Nanobody mutations against lysine-specific demethylase 4B

The starting design is a 126-residue nanobody that lies across a largely hydrophobic set of strands in lysine-specific demethylase 4B from Neoptera. The target sequence may be just one domain of that protein. All structures and binding effects described here are inferred by computation, not observed. Numbering runs sequentially along each chain and follows no antibody scheme.

Target: MWKTTFAWHTEDMDLYSINYLHFGAPKTWYAIPPEHGRRLERLANGFFPTNYQSCQSFLRHKMSLISPQILRQYSIPCNKITQEAGEIMITFPYGYHAGFNHGFNCAESTNFATPRWVEYGKRATQCTCSKDMVKISMDTFVKRFQPDRYELWLRGEDIGPHPEDPRQTAAPMPSKMDLL

Starting nanobody: QVQLQESGGGLVQAGGSLRLSCAASGGTSDLIMMAWFRQAPGKAREFAAGIFIIIGITDYEDSVKGRFTISRDNAKNTMYLQMNSLKPEDTAVYYCAAAPPEPKLSLRDEEFYDYWGKGTQVTVSS

In CDR1, Ile32 rests on the target's Ile18, Ile90 and Phe112. CDR2 sets Phe52, Ile54, Ile55 and Ile57 against a patch formed by target Ile18, Tyr20, Ile88, Glu108 and Phe112. In CDR3, Pro101 meets target Phe92, while Pro103 and Leu105 make backbone hydrogen bonds with target Ile90 and Ile88, respectively. Between them, Lys104 forms a salt bridge with target Glu87. Each variant below is made from, and compared with, the best design so far.

The first variant, I55Q + L105I, is predicted to diminish binding greatly. In the starting design, CDR2's Ile55 touches target Ile18 and Glu108, and CDR3's Leu105 pairs with the backbone of target Ile88. The variant has no reliable modelled pose, so its contacts cannot be read. A polar amide at 55 or branching close to the backbone at 105 could be responsible.

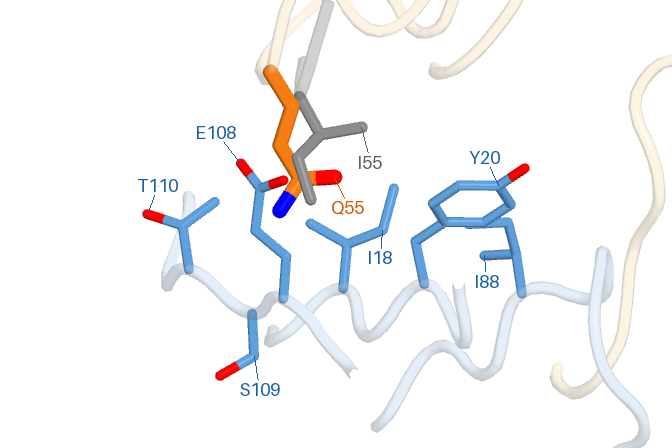
I55Q near target Ile18, Glu108 and Thr110, with the old side chain in gray, the new one in orange and target residues in blue. The close-ups each come from a single predicted structure, whose polar contacts are dashed; only those that persist from model to model count as bonds in the text.

I32V + P103I is predicted to boost binding and becomes the best design so far. The shorter Val32 in CDR1 lets go of target Ile18 but stays on Ile90 and Phe112. Ile103 keeps the backbone bond to target Ile90 and adds packing against target Ile81, which the nanobody's Lys104 stops touching. Nanobody Ile55 also gains target Ser109, and Pro101 gains target Tyr16. Replacing proline may help CDR3 settle along the strand, though the gain belongs to the pair of mutations.

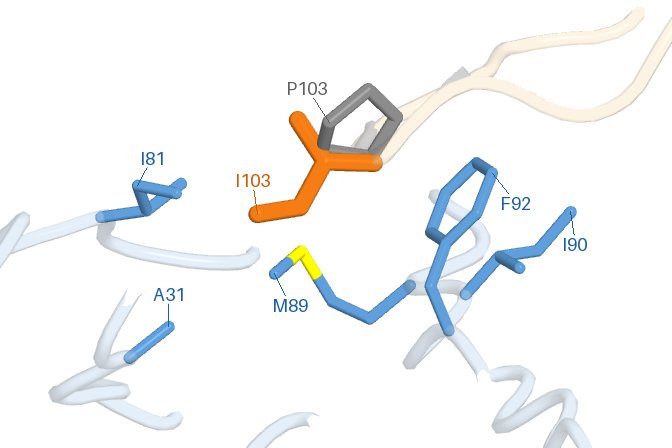
P103I beside target Ile81, Met89, Ile90 and Phe92.

With D30E + I57T, binding is predicted to diminish. Asp30 in CDR1 only grazes target Thr114 and Pro115, and the longer Glu30 rests against Thr114. Thr57 still meets target Tyr20, as Ile57 does, but offers the ring less nonpolar surface. Meanwhile, nanobody Ile55 trades target Glu108 and Ser109 for Tyr20, and Ser29 loses target Pro115. These shifts suggest a poorer fit in both loops, and neither mutation is kept.

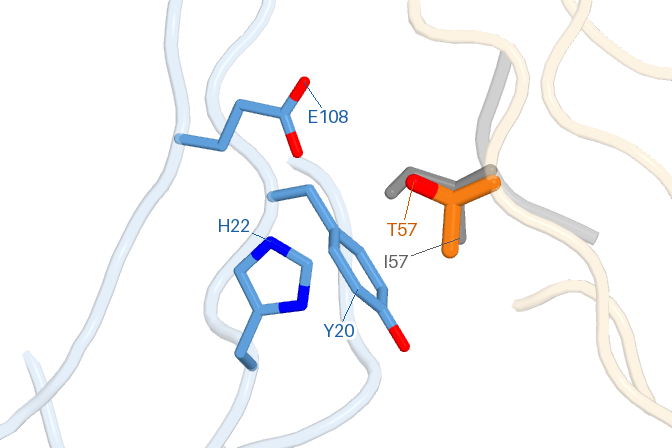
I57T near target Tyr20, His22 and Glu108.

F52K on its own is predicted to diminish binding sharply. Phe52 in CDR2 lies against target Tyr20 and Ile88, whereas the lysine variant cannot be placed on the target with confidence. A long, charged side chain may be costly here because it would have to give up water next to mostly nonpolar neighbors.

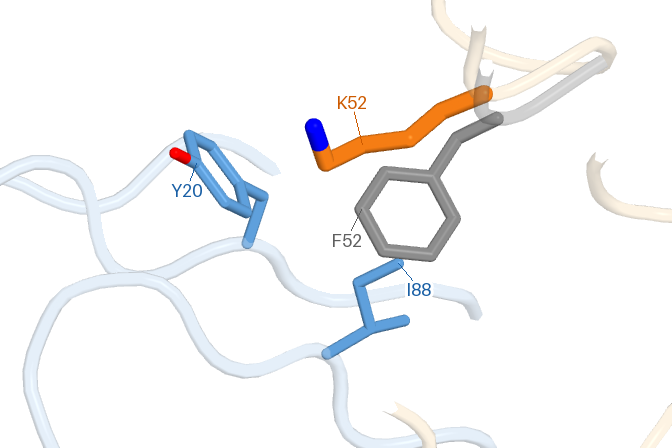
F52K beside target Tyr20 and Ile88.

The variant I55G + I103T is predicted to diminish binding. Glycine has no side chain, and position 55 loses its hold on target Ile18, Glu108 and Ser109. Thr103 preserves both the contact with target Ile81 and the backbone bond to target Ile90. The missing CDR2 packing is the more visible cost, although the more polar threonine may contribute.

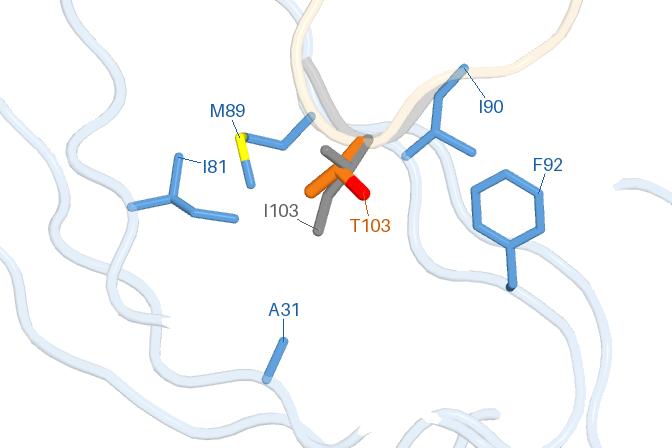
I103T among target Ile81, Met89, Ile90 and Phe92.

A boost in binding is predicted for I55L + L105M, which is carried forward. Leu55 stays on target Ile18 and Glu108 and reaches Thr110 in place of Ser109. Met105, like the leucine it replaces, both touches target Ile88 and bonds to its backbone. Nanobody Lys104 regains target Ile81, while Pro101 leaves target Tyr16. Both mutations preserve hydrophobic character while changing shape, so a closer fit is plausible, but their shares cannot be separated.

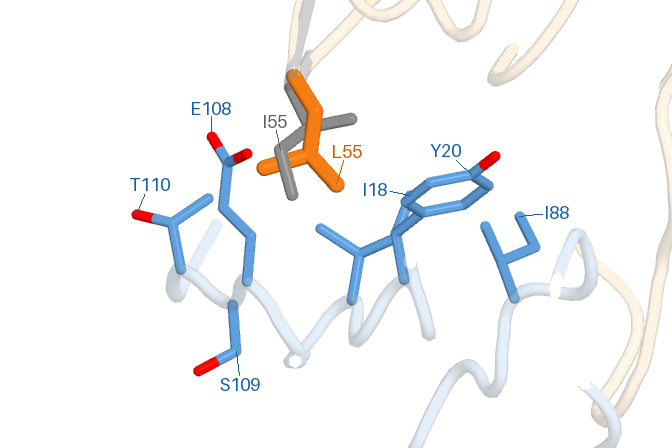
I55L near target Ile18, Glu108, Ser109 and Thr110.

K104I is predicted to diminish binding. In CDR3, Lys104 lies along target Ile81, Glu87 and Met89, donates a hydrogen bond to the backbone of Thr82 and pairs its charge with Glu87. Isoleucine keeps the packing and adds target Gln83, and the neighboring nanobody Ile103 picks up target Met89. However, the hydrogen bond and salt bridge both disappear. Since this is a single mutation, it suggests that the lysine's charged tip is worth more than the added nonpolar contact.

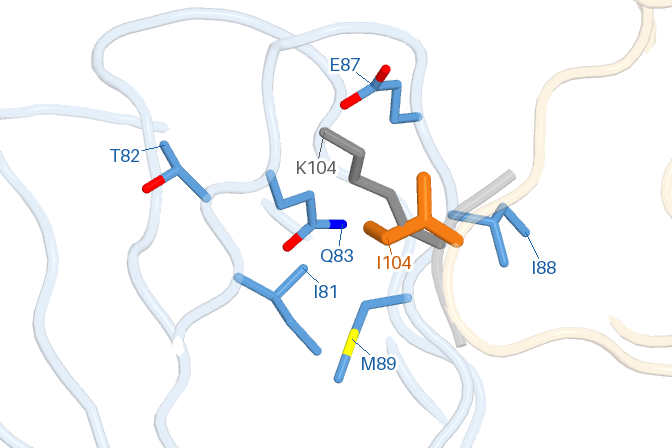
K104I with target Ile81, Thr82, Gln83, Glu87 and Met89.

S106T is predicted to leave binding about the same. Ser106 in CDR3 just brushes target Gly86 and Glu87, and threonine, with its extra methyl group, makes fuller contact with Glu87. That contact at the edge of the interface seems to add little, and serine stays.

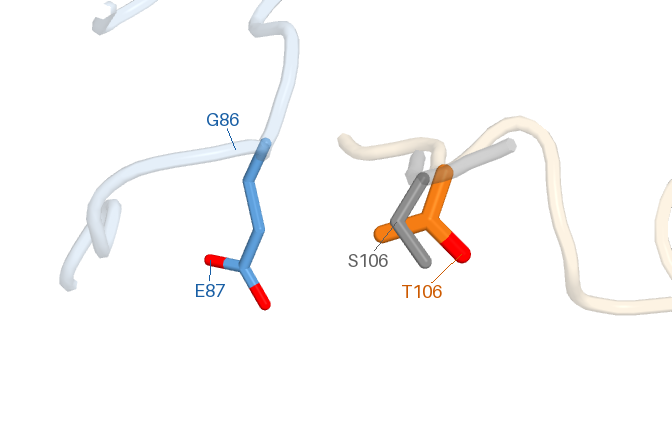
S106T next to target Gly86 and Glu87.

For L55G + S106R, the prediction is diminished binding. Arg106 reaches target Glu87 and forms a salt bridge that serine cannot, while Gly55 gives up the leucine's contacts with target Ile18, Glu108 and Thr110. Both variants with glycine at 55 thus fall behind, which points to a need for a side chain there. Nanobody Lys104 already pairs with Glu87, so another positive charge may offer little, though arginine is not tested alone.

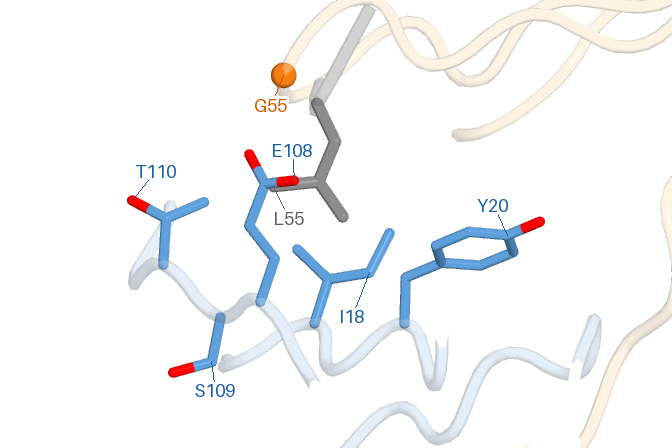
L55G near target Ile18, Glu108 and Thr110.

I57Y + I103E is predicted to diminish binding. Tyr57 touches target Tyr20 and His22, just as Ile57 does in the best design so far. Glu103 likewise retains target Ile81 and the backbone bond to Ile90. The contacts therefore do not explain the loss. A carboxylate beside a nonpolar isoleucine is one possible cause, and the bulk of the tyrosine is another.

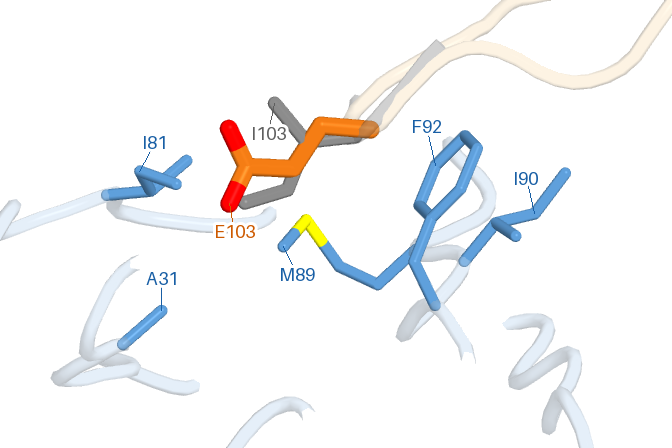
I103E beside target Ile81, Met89, Ile90 and Phe92.

L55E + I103V is predicted to diminish binding by a wide margin. Glu55 keeps the leucine's partners and even adds a hydrogen bond to the backbone of target Thr110, but it puts a negative charge close to target Glu108. Val103 holds its backbone bond while exchanging target Ile81 for Phe92. Nanobody Val32 also loses target Ile90, and Lys104 loses target Ile81. Charge repulsion is a likely contributor, perhaps compounded by the looser packing.

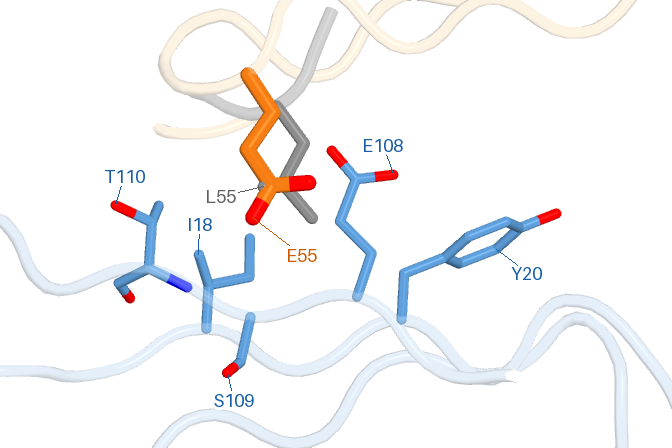
L55E near target Ile18, Glu108 and Thr110.

Binding is predicted to diminish steeply with P101Q + M105E. Pro101 sits on target Ile90 and Phe92, and Met105 on target Ile88, so both mutations put polar groups where CDR3 meets hydrophobic side chains. No dependable pose emerges for the variant. The polarity may be to blame, as may the loss of proline's restraint on the loop.

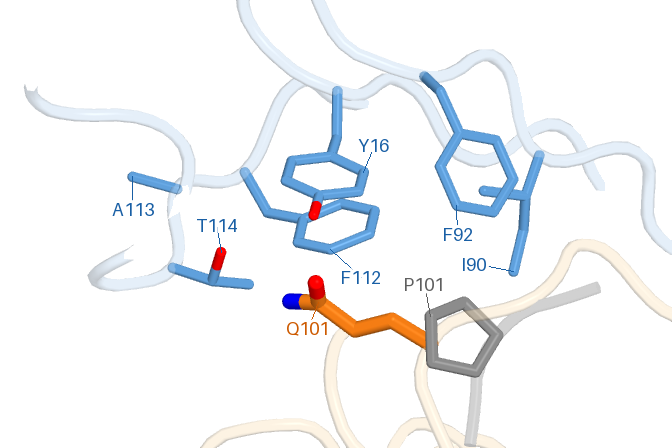
P101Q, with the variant laid onto the earlier design's pose, near target Tyr16, Ile90, Phe92 and Phe112.

P101L + I103L is predicted to diminish binding greatly. Leu101 keeps target Ile90 and Phe92 and extends to Tyr16 and Phe112. Leu103 adds target Met89 to its existing partners. Nanobody Val32, however, loses target Phe112, possibly crowded out by Leu101. Broader hydrophobic contact is evidently not enough. Both replacements of Pro101 occur in variants that fare very poorly, hinting that its compact, rigid ring matters, although neither is tested alone.

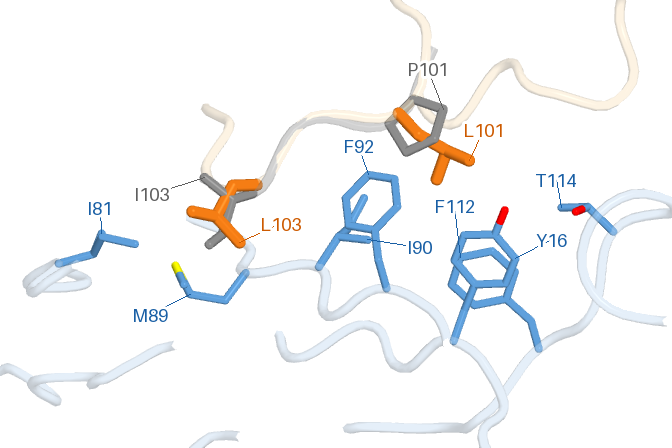
P101L and I103L among target Tyr16, Ile81, Met89, Ile90, Phe92 and Phe112.

The single mutation F52N is predicted to boost binding and is kept. Where the phenyl ring lies against target Tyr20 and Ile88, Asn52 only skims Ile18 and Ile88. In CDR3, Ile103 shifts from target Ile81 to Phe92, and Met105 loses its packing against target Ile88. The contacts offer no clear reason for the gain, though a smaller residue may let the loops settle more comfortably. The ring is dispensable, so the earlier result with lysine more likely reflects its charge or length.

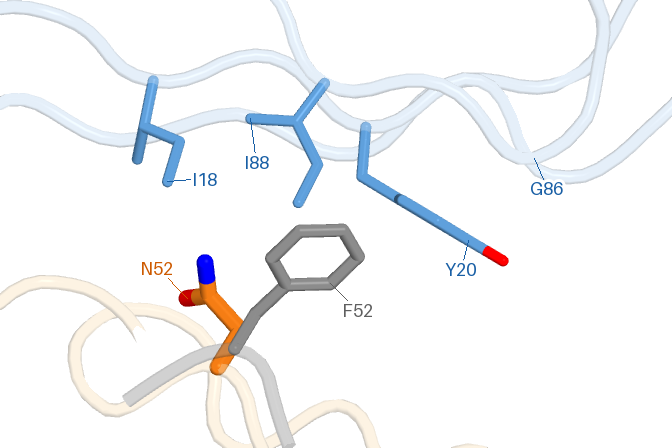
F52N near target Ile18, Tyr20 and Ile88.

S29D is predicted to make little difference to binding. Serine and aspartate at this CDR1 position both touch target Pro115, and the new charge finds no salt bridge. The position appears to tolerate either small polar residue, and Ser29 is retained.

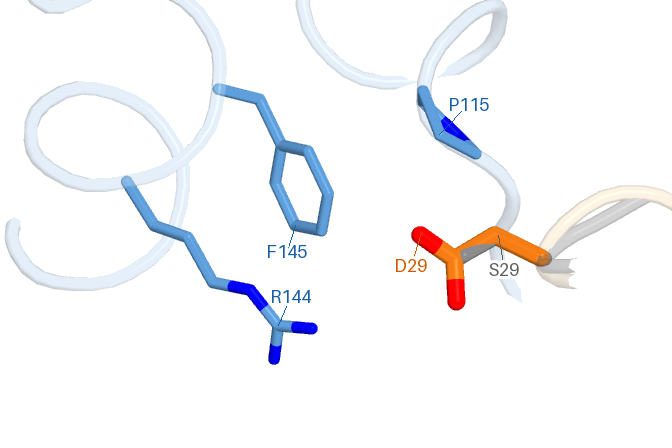
S29D near target Pro115, Arg144 and Phe145.

The best design overall is I32V + F52N + I55L + P103I + L105M. It is predicted to bind much better than the starting design, and its interface is modelled with confidence.

Final nanobody: QVQLQESGGGLVQAGGSLRLSCAASGGTSDLVMMAWFRQAPGKAREFAAGINIILGITDYEDSVKGRFTISRDNAKNTMYLQMNSLKPEDTAVYYCAAAPPEIKMSLRDEEFYDYWGKGTQVTVSS

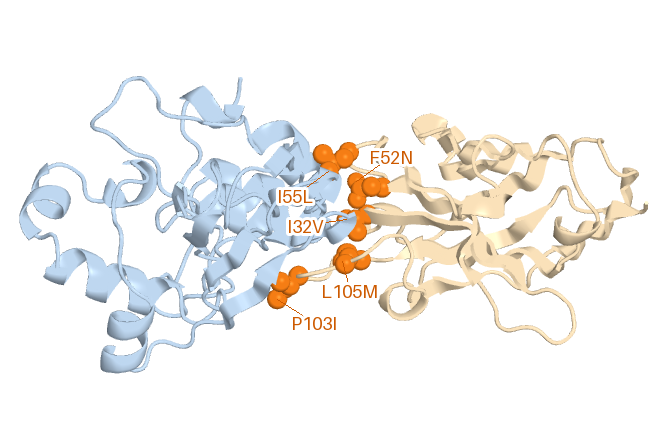
The final complex, with the target in pale blue, the nanobody in pale orange and the side chains that differ from the start as orange spheres.

Against this target, the predictions favor a CDR3 that pairs its backbone with the strand carrying target Ile88 and Ile90, through nanobody positions 105 and 103. The best design has hydrophobic methionine and isoleucine there, with a compact Pro101 against target Ile90 and Phe92. The clearest side-chain preference is for lysine at 104, whose tip reaches target Glu87 and the Thr82 backbone.

The rest of the favored interface is mostly aliphatic. Nanobody Val32 and Ile54 cover target Phe112, Leu55 spans target Ile18 and Glu108 to Thr110, and Ile57 meets target Tyr20 and His22. At 52, a small neutral asparagine is preferred to phenylalanine, while positions 29 and 106 tolerate modest changes. The predictions argue against lysine at 52 and isoleucine at 104. On the weaker evidence of paired mutations, they also discourage glycine at 55, an acid facing target Glu108, replacement of Pro101, and polar side chains where CDR3 meets the target's hydrophobic surface.